Design review: a nanobody against an MmcQ/YjbR family DNA-binding protein

The binder covers a surface built from two helices and the loops beside them. One helix offers a greasy patch edged with acids; the other offers a tryptophan, small polar residues and an arginine. An acidic loop lies at one side, and a stretch near the chain's C-terminal end, with an exposed tyrosine, lies at another. The target is an MmcQ/YjbR family DNA-binding protein from Maricaulaceae, and the binder is a nanobody. Nobody has made or tested any of these binders: structures and outcomes alike are computed, and every binding effect below is a prediction.

Target sequence: MSVLNGWPELRAFALALDLPKVEDSVSWGNPGLKAHGKLWTWWAPQEYADAPVFKVAAEEREFLLEAAPDAFFITDHHRPYGLILMRPEAFDPDWARSNLFRVWRQQAPRRFLKDWDEQNADRLKEFGYDNTP
Starting nanobody sequence: EVQLVESGGGLVQPGGSLRLSCAASGRTSSIGIMGWFRQAPGKGRELVASIFTYNGRTYYPDSVEGRFTISRDNAKRMVYLQMNSLRAEDTAVYYCAALALRNPDNPVLYWGQGTQVTVSS

Backbone model:
Amino acid sequence: MSVLNGWPELRAFALALDLPKVEDSVSWGNPGLKAHGKLWTWWAPQEYADAPVFKVAAEEREFLLEAAPDAFFITDHHRPYGLILMRPEAFDPDWARSNLFRVWRQQAPRRFLKDWDEQNADRLKEFGYDNTP
Amino acid sequence: EVQLVESGGGLVQPGGSLRLSCAASGRTSSIGIMGWFRQAPGKGRELVASIFTYNGRTYYPDSVEGRFTISRDNAKRMVYLQMNSLRAEDTAVYYCAALALRNPDNPVLYWGQGTQVTVSS
Repeated sequence: MSVLNGWPELRAFALALDLPKVEDSVSWGNPGLKAHGKLWTWWAPQEYADAPVFKVAAEEREFLLEAAPDAFFITDHHRPYGLILMRPEAFDPDWARSNLFRVWRQQAPRRFLKDWDEQNADRLKEFGYDNTP
Repeated sequence: EVQLVESGGGLVQPGGSLRLSCAASGRTSSIGIMGWFRQAPGKGRELVASIFTYNGRTYYPDSVEGRFTISRDNAKRMVYLQMNSLRAEDTAVYYCAALALRNPDNPVLYWGQGTQVTVSS
């Protein structure tokens, strides 16, 4: 189990994915990253959680909160949105890598993704995107 | 994409043991978390065990901790649930589930069709 020691380590992890159109952001005092101009991942402040925040679909959130409560949690502040938090002391780099890539793709313009995929087939395989029927 | 098939259910006496198996097929290399859930008649489905592919970490709710053990055999694409010291309240349909770490165009959560476990004298 990995340990994430604050925003600088989450930032370094996310930047190490080496994805374009990623930039630093500060929103409402929360340090974070944007992908394609939209919030991508950030660090929730101590008054709520002091933990990394990720975007997630509702069905996946329900599964994670039940199946892995030692690693994932939610606060009342984050619950109305499609978000989940990960406990920094139980950081799962495989899940985080997959989630960040998926959200980065979801936030990208379709034309950008088409061009990127054509030039980056090996990267798609690295992230587990094998769409062979 | 990922298909899950449970087996090993049956009738067992209180205090007995059963081993459930879940055979995974398809694009199983993308699975990040696997779990066993159960659903008794008239109740919601609940987790009984989970395992992370990344580091093999397991999680159990208090109701089964110490009695149930989840394990996996990557070479055989199998996940197992060893159930010991079974009680009447463990009677349920048991489901295998998998969270796949895949692109957003495909389902990320897959379920098997279930196997019945009945604990009865």

Numbering runs sequentially along each chain as shown. In the starting design, CDR2 covers the acidic loop: Arg57 forms a salt bridge with target Asp70, Tyr59 lies on Pro69, and Tyr54 reaches Ser2, Pro93 and Asp94. CDR3 spans the rest, with Leu99 and Leu109 on target Phe63, Leu101 against Trp95, and Asn103 and Pro104 by Tyr129. This design is the first parent.

The likely effect of p.Ser50Val + p.Asn106Leu + p.Leu109Glu is that binding gets far weaker. In the parent, Ser50 hydrogen-bonds to the backbone of target Ala67, Leu109 packs on Phe63, and Asn106 has no steady contact. The mutant has no reliable modelled placement, so its new contacts cannot be read. Valine cannot make serine's side-chain hydrogen bond, and glutamate puts charge against a greasy ring; either may contribute.

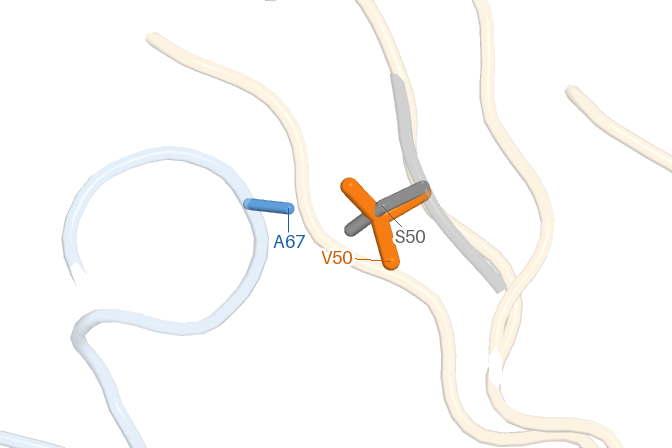
Ser50 (gray) and its replacement Val50 (orange), laid onto the earlier design's pose, with target Ala67 in blue. Here and below, any dashes link polar atoms that lie close in one sampled model; the description keeps to bonds found in a majority of the models.

p.Ser50Asn + p.Tyr59Lys: a much worse binder, by prediction. Ser50 again gives up its place beside Ala67, and Tyr59 its packing on target Pro69. Once more the model cannot place the mutant with confidence. Asparagine is still polar, so loss of polarity alone does not account for position 50; its larger size may matter. The share owed to Lys59 is unknown.

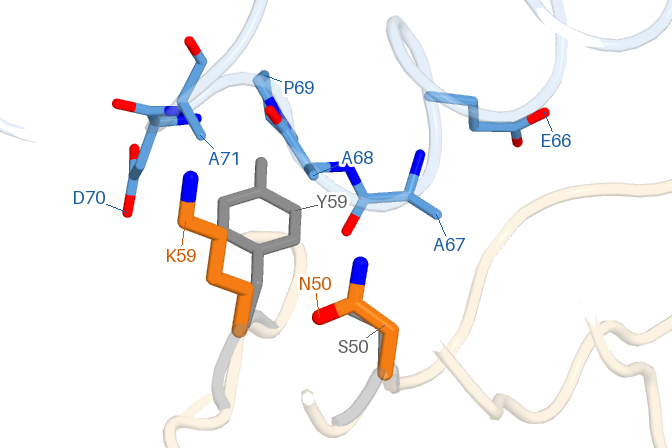
The replacements Tyr59Lys and Ser50Asn, laid onto the earlier design's pose, with target Glu66, Ala67, Ala68, Pro69, Asp70 and Ala71.

Per the model, p.Arg27Tyr + p.Tyr59His + p.Leu109Phe probably lowers affinity for the target. Arg27 hydrogen-bonds to the backbone of target Asp130; Tyr27 instead packs on Asp130 and Asn131 and bonds to the latter's backbone. His59 stays on Pro69. Phe109, however, leaves Phe63 for Glu59, and Asn103 loses Tyr129. Trading a greasy partner for a charged one is a plausible cost, though the three replacements are not separated.

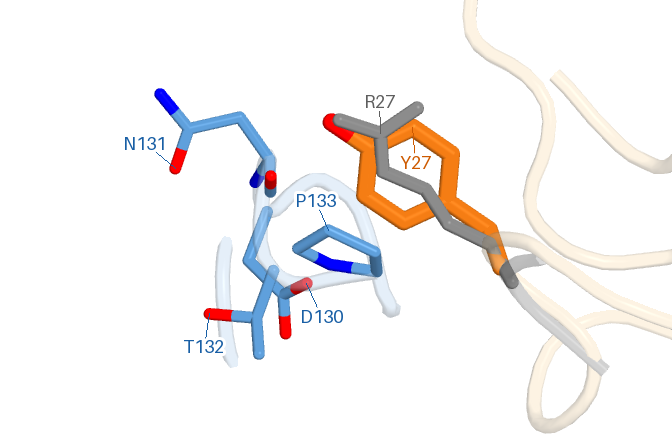
The replacement Arg27Tyr beside target Asp130, Asn131, Thr132 and Pro133.

Under the p.Ser50Lys + p.Leu101Phe + p.Leu109Gly mutant, interaction with the target is predicted to be strongly disfavoured. The parent's Leu101 packs on target Asp94, Trp95 and Ser98, while Leu109 covers Phe63. No dependable pose emerges for the mutant. Glycine has no side chain with which to cover Phe63, which may be part of the loss; Lys50 and Phe101 remain possible contributors.

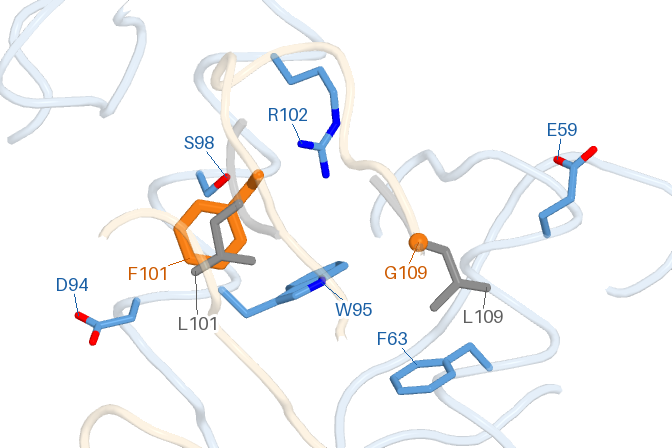
The replacements Leu101Phe and Leu109Gly, laid onto the earlier design's pose, with target Glu59, Phe63, Asp94, Trp95, Ser98 and Arg102.

The p.Tyr59Leu + p.Val108Asn + p.Leu109Glu mutant is modelled next; the predicted verdict is strongly detrimental. Tyr59 packs on Pro69 and Leu109 on Phe63, whereas Val108 only grazes target Glu60 and Arg102. The complex is again too uncertain for new contacts to be described. Glu109 would sit in a neighbourhood that already holds target Glu59 and Glu60, so like charges may repel.

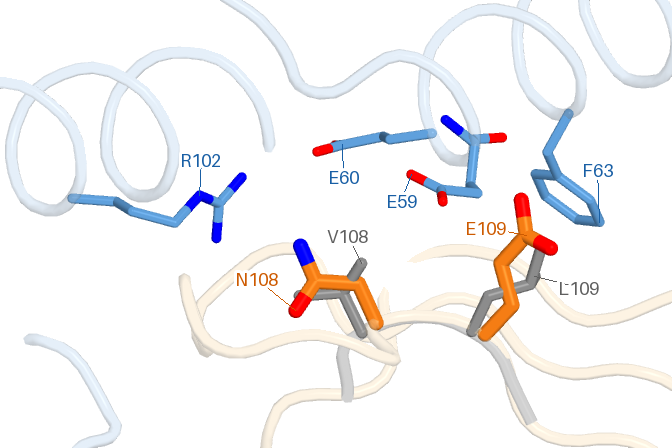
The replacements Leu109Glu and Val108Asn, laid onto the earlier design's pose, with target Glu59, Glu60, Phe63 and Arg102.

Engagement of the target by the p.Tyr59Arg + p.Pro104Ile + p.Val108Tyr mutant wanes greatly in the prediction. Arg59 gains a salt bridge with target Asp70, but Arg57 loses its own. Ile104 packs on Arg105 and Tyr129, and Tyr108 merely brushes Glu59. The whole binder shifts, and Tyr54 comes off Pro93. One inference is that two arginines compete for a single acid, so the new charge adds little.

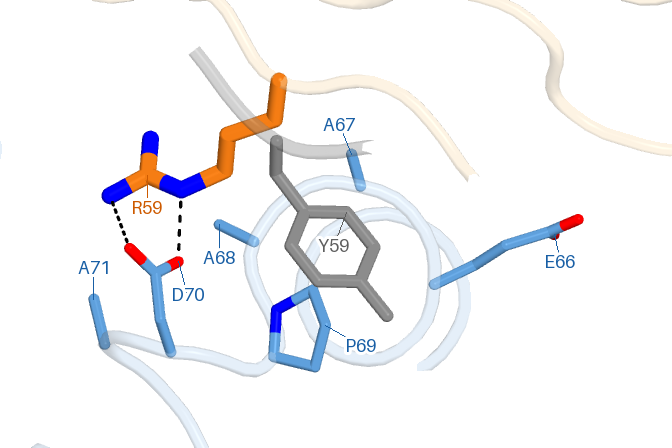
The replacement Tyr59Arg beside target Glu66, Ala67, Ala68, Pro69, Asp70 and Ala71.

The likely effect of p.Ser50His + p.Asn103Phe + p.Pro104Lys is that binding gets far weaker. The parent's Asn103 packs on target Tyr129, and Pro104 on Arg102 and Tyr129. The modelled pose is not trustworthy here either. Lys104 would bring positive charge close to target Arg102, a likely source of repulsion, but His50 and Phe103 arrive with it and cannot be excluded.

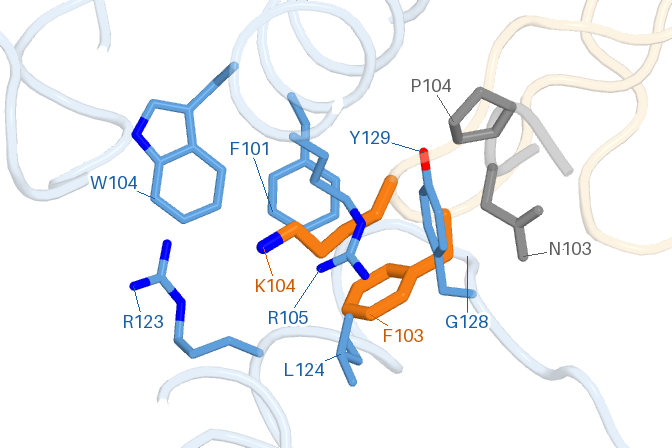
The replacements Asn103Phe and Pro104Lys, laid onto the earlier design's pose, with target Phe101, Trp104, Arg105, Arg123, Leu124, Gly128 and Tyr129.

p.Phe52Tyr + p.Arg102Tyr + p.Leu109Val: a better binder, by prediction, and the new parent. Phe52 packs on target Ala68 and Asp92; Tyr52 packs on Ala68, Asp70 and Ala71 and hydrogen-bonds to Asp70. The binder's Arg102 touches its surroundings only lightly, while Tyr102 bonds to target Arg97 and packs on Ser98, Phe127 and Gly128. Val109 stays on Phe63. Tyrosine's hydroxyl suits an acidic loop better than plain phenylalanine, which may help, but the gain belongs to the set.

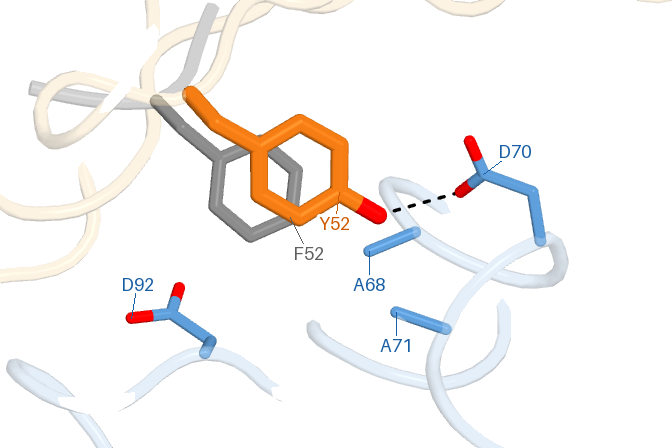
The replacement Phe52Tyr beside target Ala68, Asp70, Ala71 and Asp92.

Per the model, p.Tyr54Asn + p.Ala97Ile probably lowers affinity for the target. The parent's Tyr54 packs on target Asp92, Pro93 and Asp94 and hydrogen-bonds to the backbone of Phe91. Asn54 keeps only hydrogen bonds, to Asp92 and Asp94. Ile97 packs on Phe63, as Ala97 does, while Tyr52 gives up its packing on Asp70 and Ala71. The smaller, non-aromatic Asn54 probably covers less of this loop.

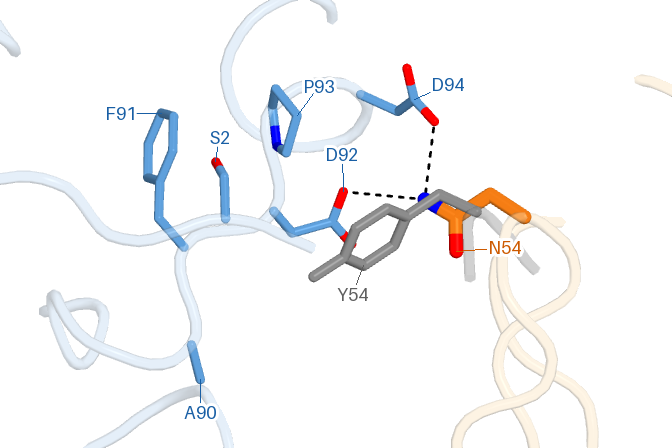
The replacement Tyr54Asn beside target Ser2, Ala90, Phe91, Asp92, Pro93 and Asp94.

Under the p.Tyr54Trp + p.Leu99Val + p.Pro104Thr mutant, interaction with the target is predicted to be disfavoured. Trp54 keeps the packing on Asp92, Pro93 and Asp94, adds Met1, Ser2 and Phe91, and hydrogen-bonds to Asp92. Thr104 swaps its packing on Tyr129 for a backbone hydrogen bond to it. Val99 holds Glu60 and Phe63 but loses Leu64, perhaps because it is shorter than leucine. The contacts as a whole do not explain the decline.

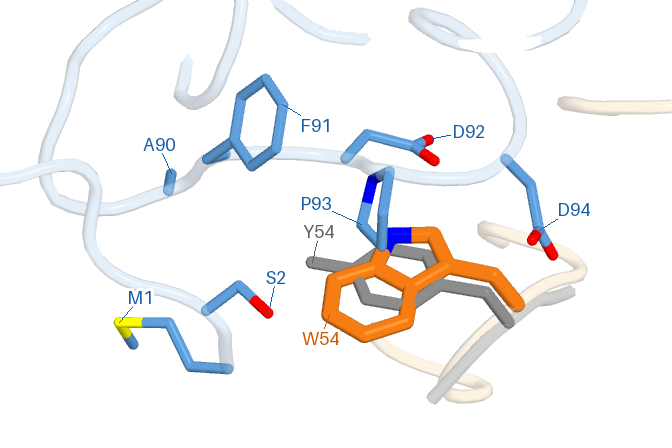
The replacement Tyr54Trp beside target Met1, Ser2, Ala90, Phe91, Asp92, Pro93 and Asp94.

The p.Ser30Gly + p.Tyr102Pro mutant comes next; the predicted verdict is beneficial, and it becomes the parent. Residue 30 has no steady target contact before or after. Tyr102 gives up its hydrogen bonds, and Pro102 packs on target Trp95, Ser98, Asn99 and Arg102. Asn103 now hydrogen-bonds to the backbone of Gly128 and packs on Tyr129. Compact, nonpolar proline may suit the tryptophan's face, although Gly30 could also contribute indirectly.

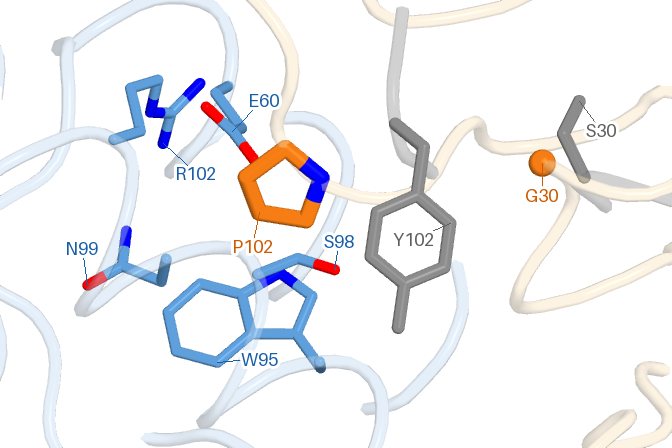
The replacements Tyr102Pro and Ser30Gly, with the old binder laid onto the new pose and target Glu60, Trp95, Ser98, Asn99 and Arg102 drawn.

Engagement of the target by the p.Asn103Leu + p.Pro104Leu mutant wanes in the prediction. Leu103 packs on target Gly128 and Tyr129 but loses the hydrogen bond to Gly128, which a leucine side chain cannot make. Leu104 keeps Arg102 and Tyr129 and adds Gln106. Elsewhere, Leu99 comes off Ala67 and Val108 off Phe63. The lost hydrogen bond is a reasonable suspect, not a proven cause.

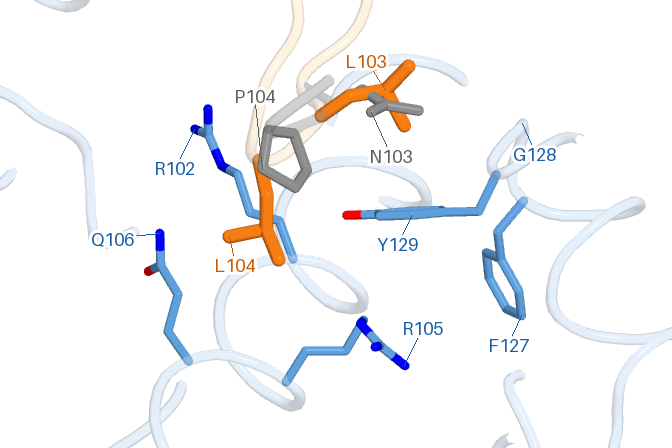
The replacements Asn103Leu and Pro104Leu beside target Arg102, Arg105, Gln106, Phe127, Gly128 and Tyr129.

The likely effect of p.Tyr52Lys + p.Asn103Ala + p.Val109Ile is that binding gets weaker. Lys52 forms a salt bridge with target Asp70 but drops Tyr52's packing on Ala68, Asp70 and Ala71. Ala103 loses both Gly128 and Tyr129, and Ile109 packs on Glu59 as well as Phe63. Charge pairing at position 52 may not repay the lost aromatic surface, but Ala103 also removes contacts.

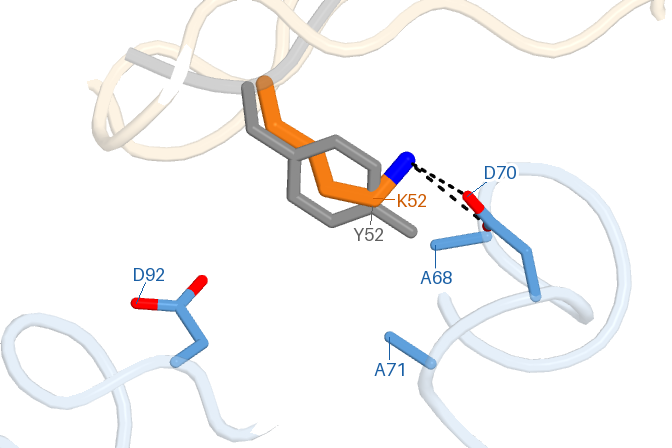
The replacement Tyr52Lys beside target Ala68, Asp70, Ala71 and Asp92.

p.Ser29Asp + p.Pro104Leu: no clear change in predicted binding, so the parent stays. Residue 29 has no steady target contact in either form. Leu104 retains target Arg102 and Tyr129, adds Arg105 and Gln106, and gains a backbone hydrogen bond to Tyr129. Meanwhile Leu99 loses Ala67. Leucine, like proline, is nonpolar, which may be why position 104 accepts it here.

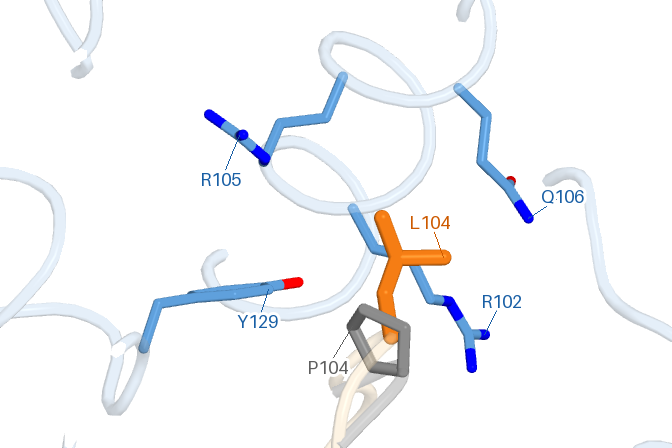
The replacement Pro104Leu beside target Arg102, Arg105, Gln106 and Tyr129.

Per the model, p.Pro104Leu + p.Asp105Thr probably does not alter affinity for the target much, and the parent is kept. Leu104 makes the same contacts as in the previous mutant. The binder's Asp105 only skims target Tyr129 and Asp130, whereas Thr105 packs on Tyr129, and Arg27 gains a salt bridge with Asp130. Removing an acid near Asp130 may ease repulsion, yet these extra contacts bring no clear predicted gain.

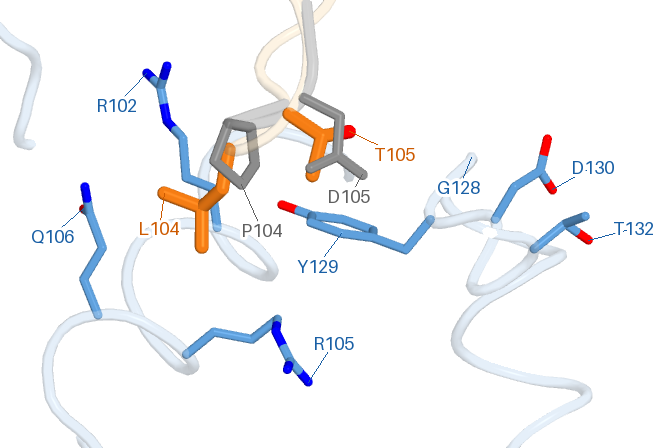
The replacements Pro104Leu and Asp105Thr beside target Arg102, Arg105, Gln106, Gly128, Tyr129, Asp130 and Thr132.

Under the p.Tyr54Gly + p.Val108Lys mutant, interaction with the target is predicted to be disfavoured. Gly54 leaves only a faint touch on target Asp94, where Tyr54 covers Asp92, Pro93 and Asp94. Lys108 abandons Glu60 and Phe63. The pose shifts, and Tyr52 loses Asp70 and Ala71. Glycine has no side chain to fill tyrosine's place, a likely part of the loss alongside Lys108.

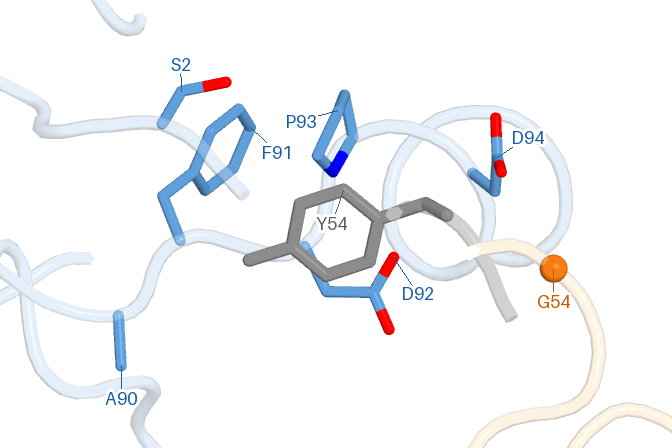
The replacement Tyr54Gly beside target Ser2, Ala90, Phe91, Asp92, Pro93 and Asp94.

The p.Tyr52Leu + p.Tyr54Met + p.Leu99Trp mutant follows; the predicted verdict is strongly detrimental. Leu52 hardly meets target Ala68 and Asp92 and has no bond to Asp70. Met54 packs only on Asp94. Trp99 gains a hydrogen bond to Glu60 and packs on Trp95, but Leu101 and Pro102 both lose Trp95. The bulky Trp99 may displace these neighbours, while CDR2 loses two aromatic, hydrogen-bonding side chains.

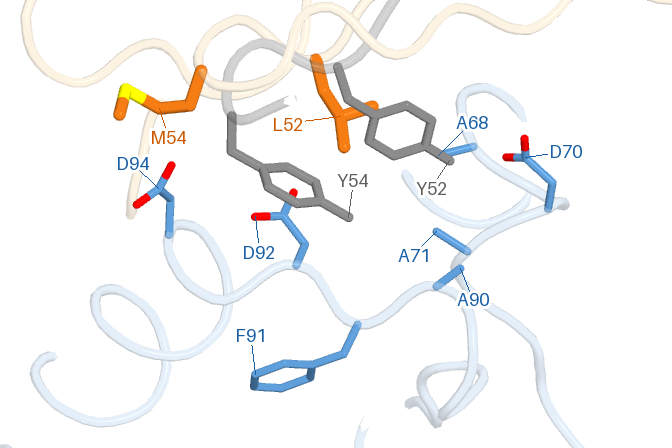
The replacements Tyr54Met and Tyr52Leu beside target Ala68, Asp70, Ala71, Ala90, Phe91, Asp92 and Asp94.

Engagement of the target by the p.Arg57Ser + p.Leu99Ser + p.Asn103Tyr mutant wanes greatly in the prediction. Ser57 loses the salt bridge with target Asp70, and Tyr52 also lets go of that acid. Ser99 keeps Phe63 but not Leu64 or Ala67. Tyr103 packs on Gly128 and Tyr129 without the hydrogen bond to Gly128. Serine's lack of charge at 57 and small size at 99 both plausibly hurt.

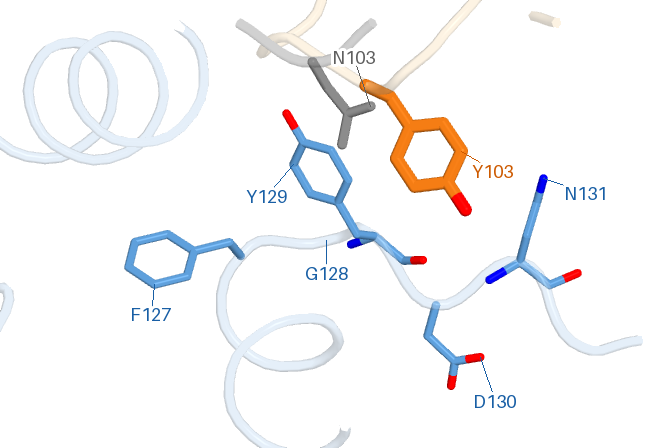
The replacement Asn103Tyr beside target Phe127, Gly128, Tyr129, Asp130 and Asn131.

The overall best is therefore the parent that carries p.Ser30Gly, p.Phe52Tyr, p.Arg102Pro and p.Leu109Val relative to the start. It is predicted to bind far better than the starting design, and its modelled interface is confident.

Final nanobody sequence: EVQLVESGGGLVQPGGSLRLSCAASGRTSGIGIMGWFRQAPGKGRELVASIYTYNGRTYYPDSVEGRFTISRDNAKRMVYLQMNSLRAEDTAVYYCAALALPNPDNPVVYWGQGTQVTVSS

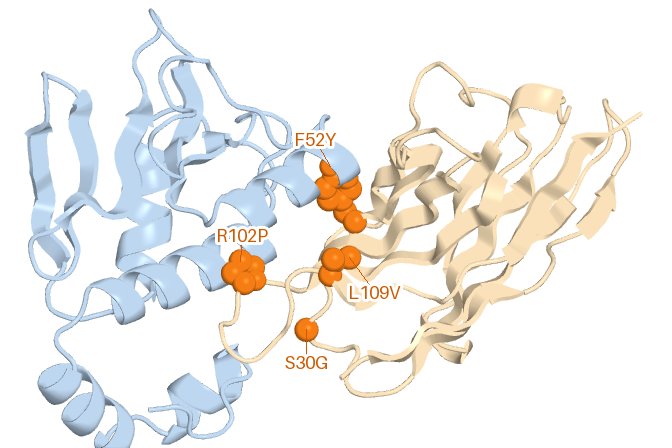
The whole final complex, with the target pale blue, the binder pale orange and the side chains that differ from the start shown as orange spheres.

What this target wants, as far as the predictions show, is an aromatic and basic CDR2 over its acidic loop and a compact, mostly nonpolar CDR3 over its helices. At position 52 they favor tyrosine, which packs and hydrogen-bonds at Asp70; lysine and leucine both appear in weaker mutants. Tyr54 is best kept: asparagine, tryptophan, glycine and methionine all accompany losses, although the tryptophan result is not explained by contacts. Arg57 should keep its salt bridge with Asp70, and Tyr59 its place on Pro69, since no replacement tried at either position comes with a gain. Small, polar Ser50 suits Ala67; valine, asparagine, lysine and histidine all occur in much weaker mutants, never alone.

In CDR3, keep Leu99 and Leu101 on the greasy patch and beside Trp95, and keep nonpolar Val108. Valine is favored at 109 against Phe63; avoid glutamate there, close to the target's own acids. Pro102 suits the surface around Trp95 and Ser98. Asn103 is worth keeping for its bond to Gly128, while position 104 accepts proline or, in some combinations, leucine. Most replacements were modelled together, so these are preferences to test one at a time, not settled rules.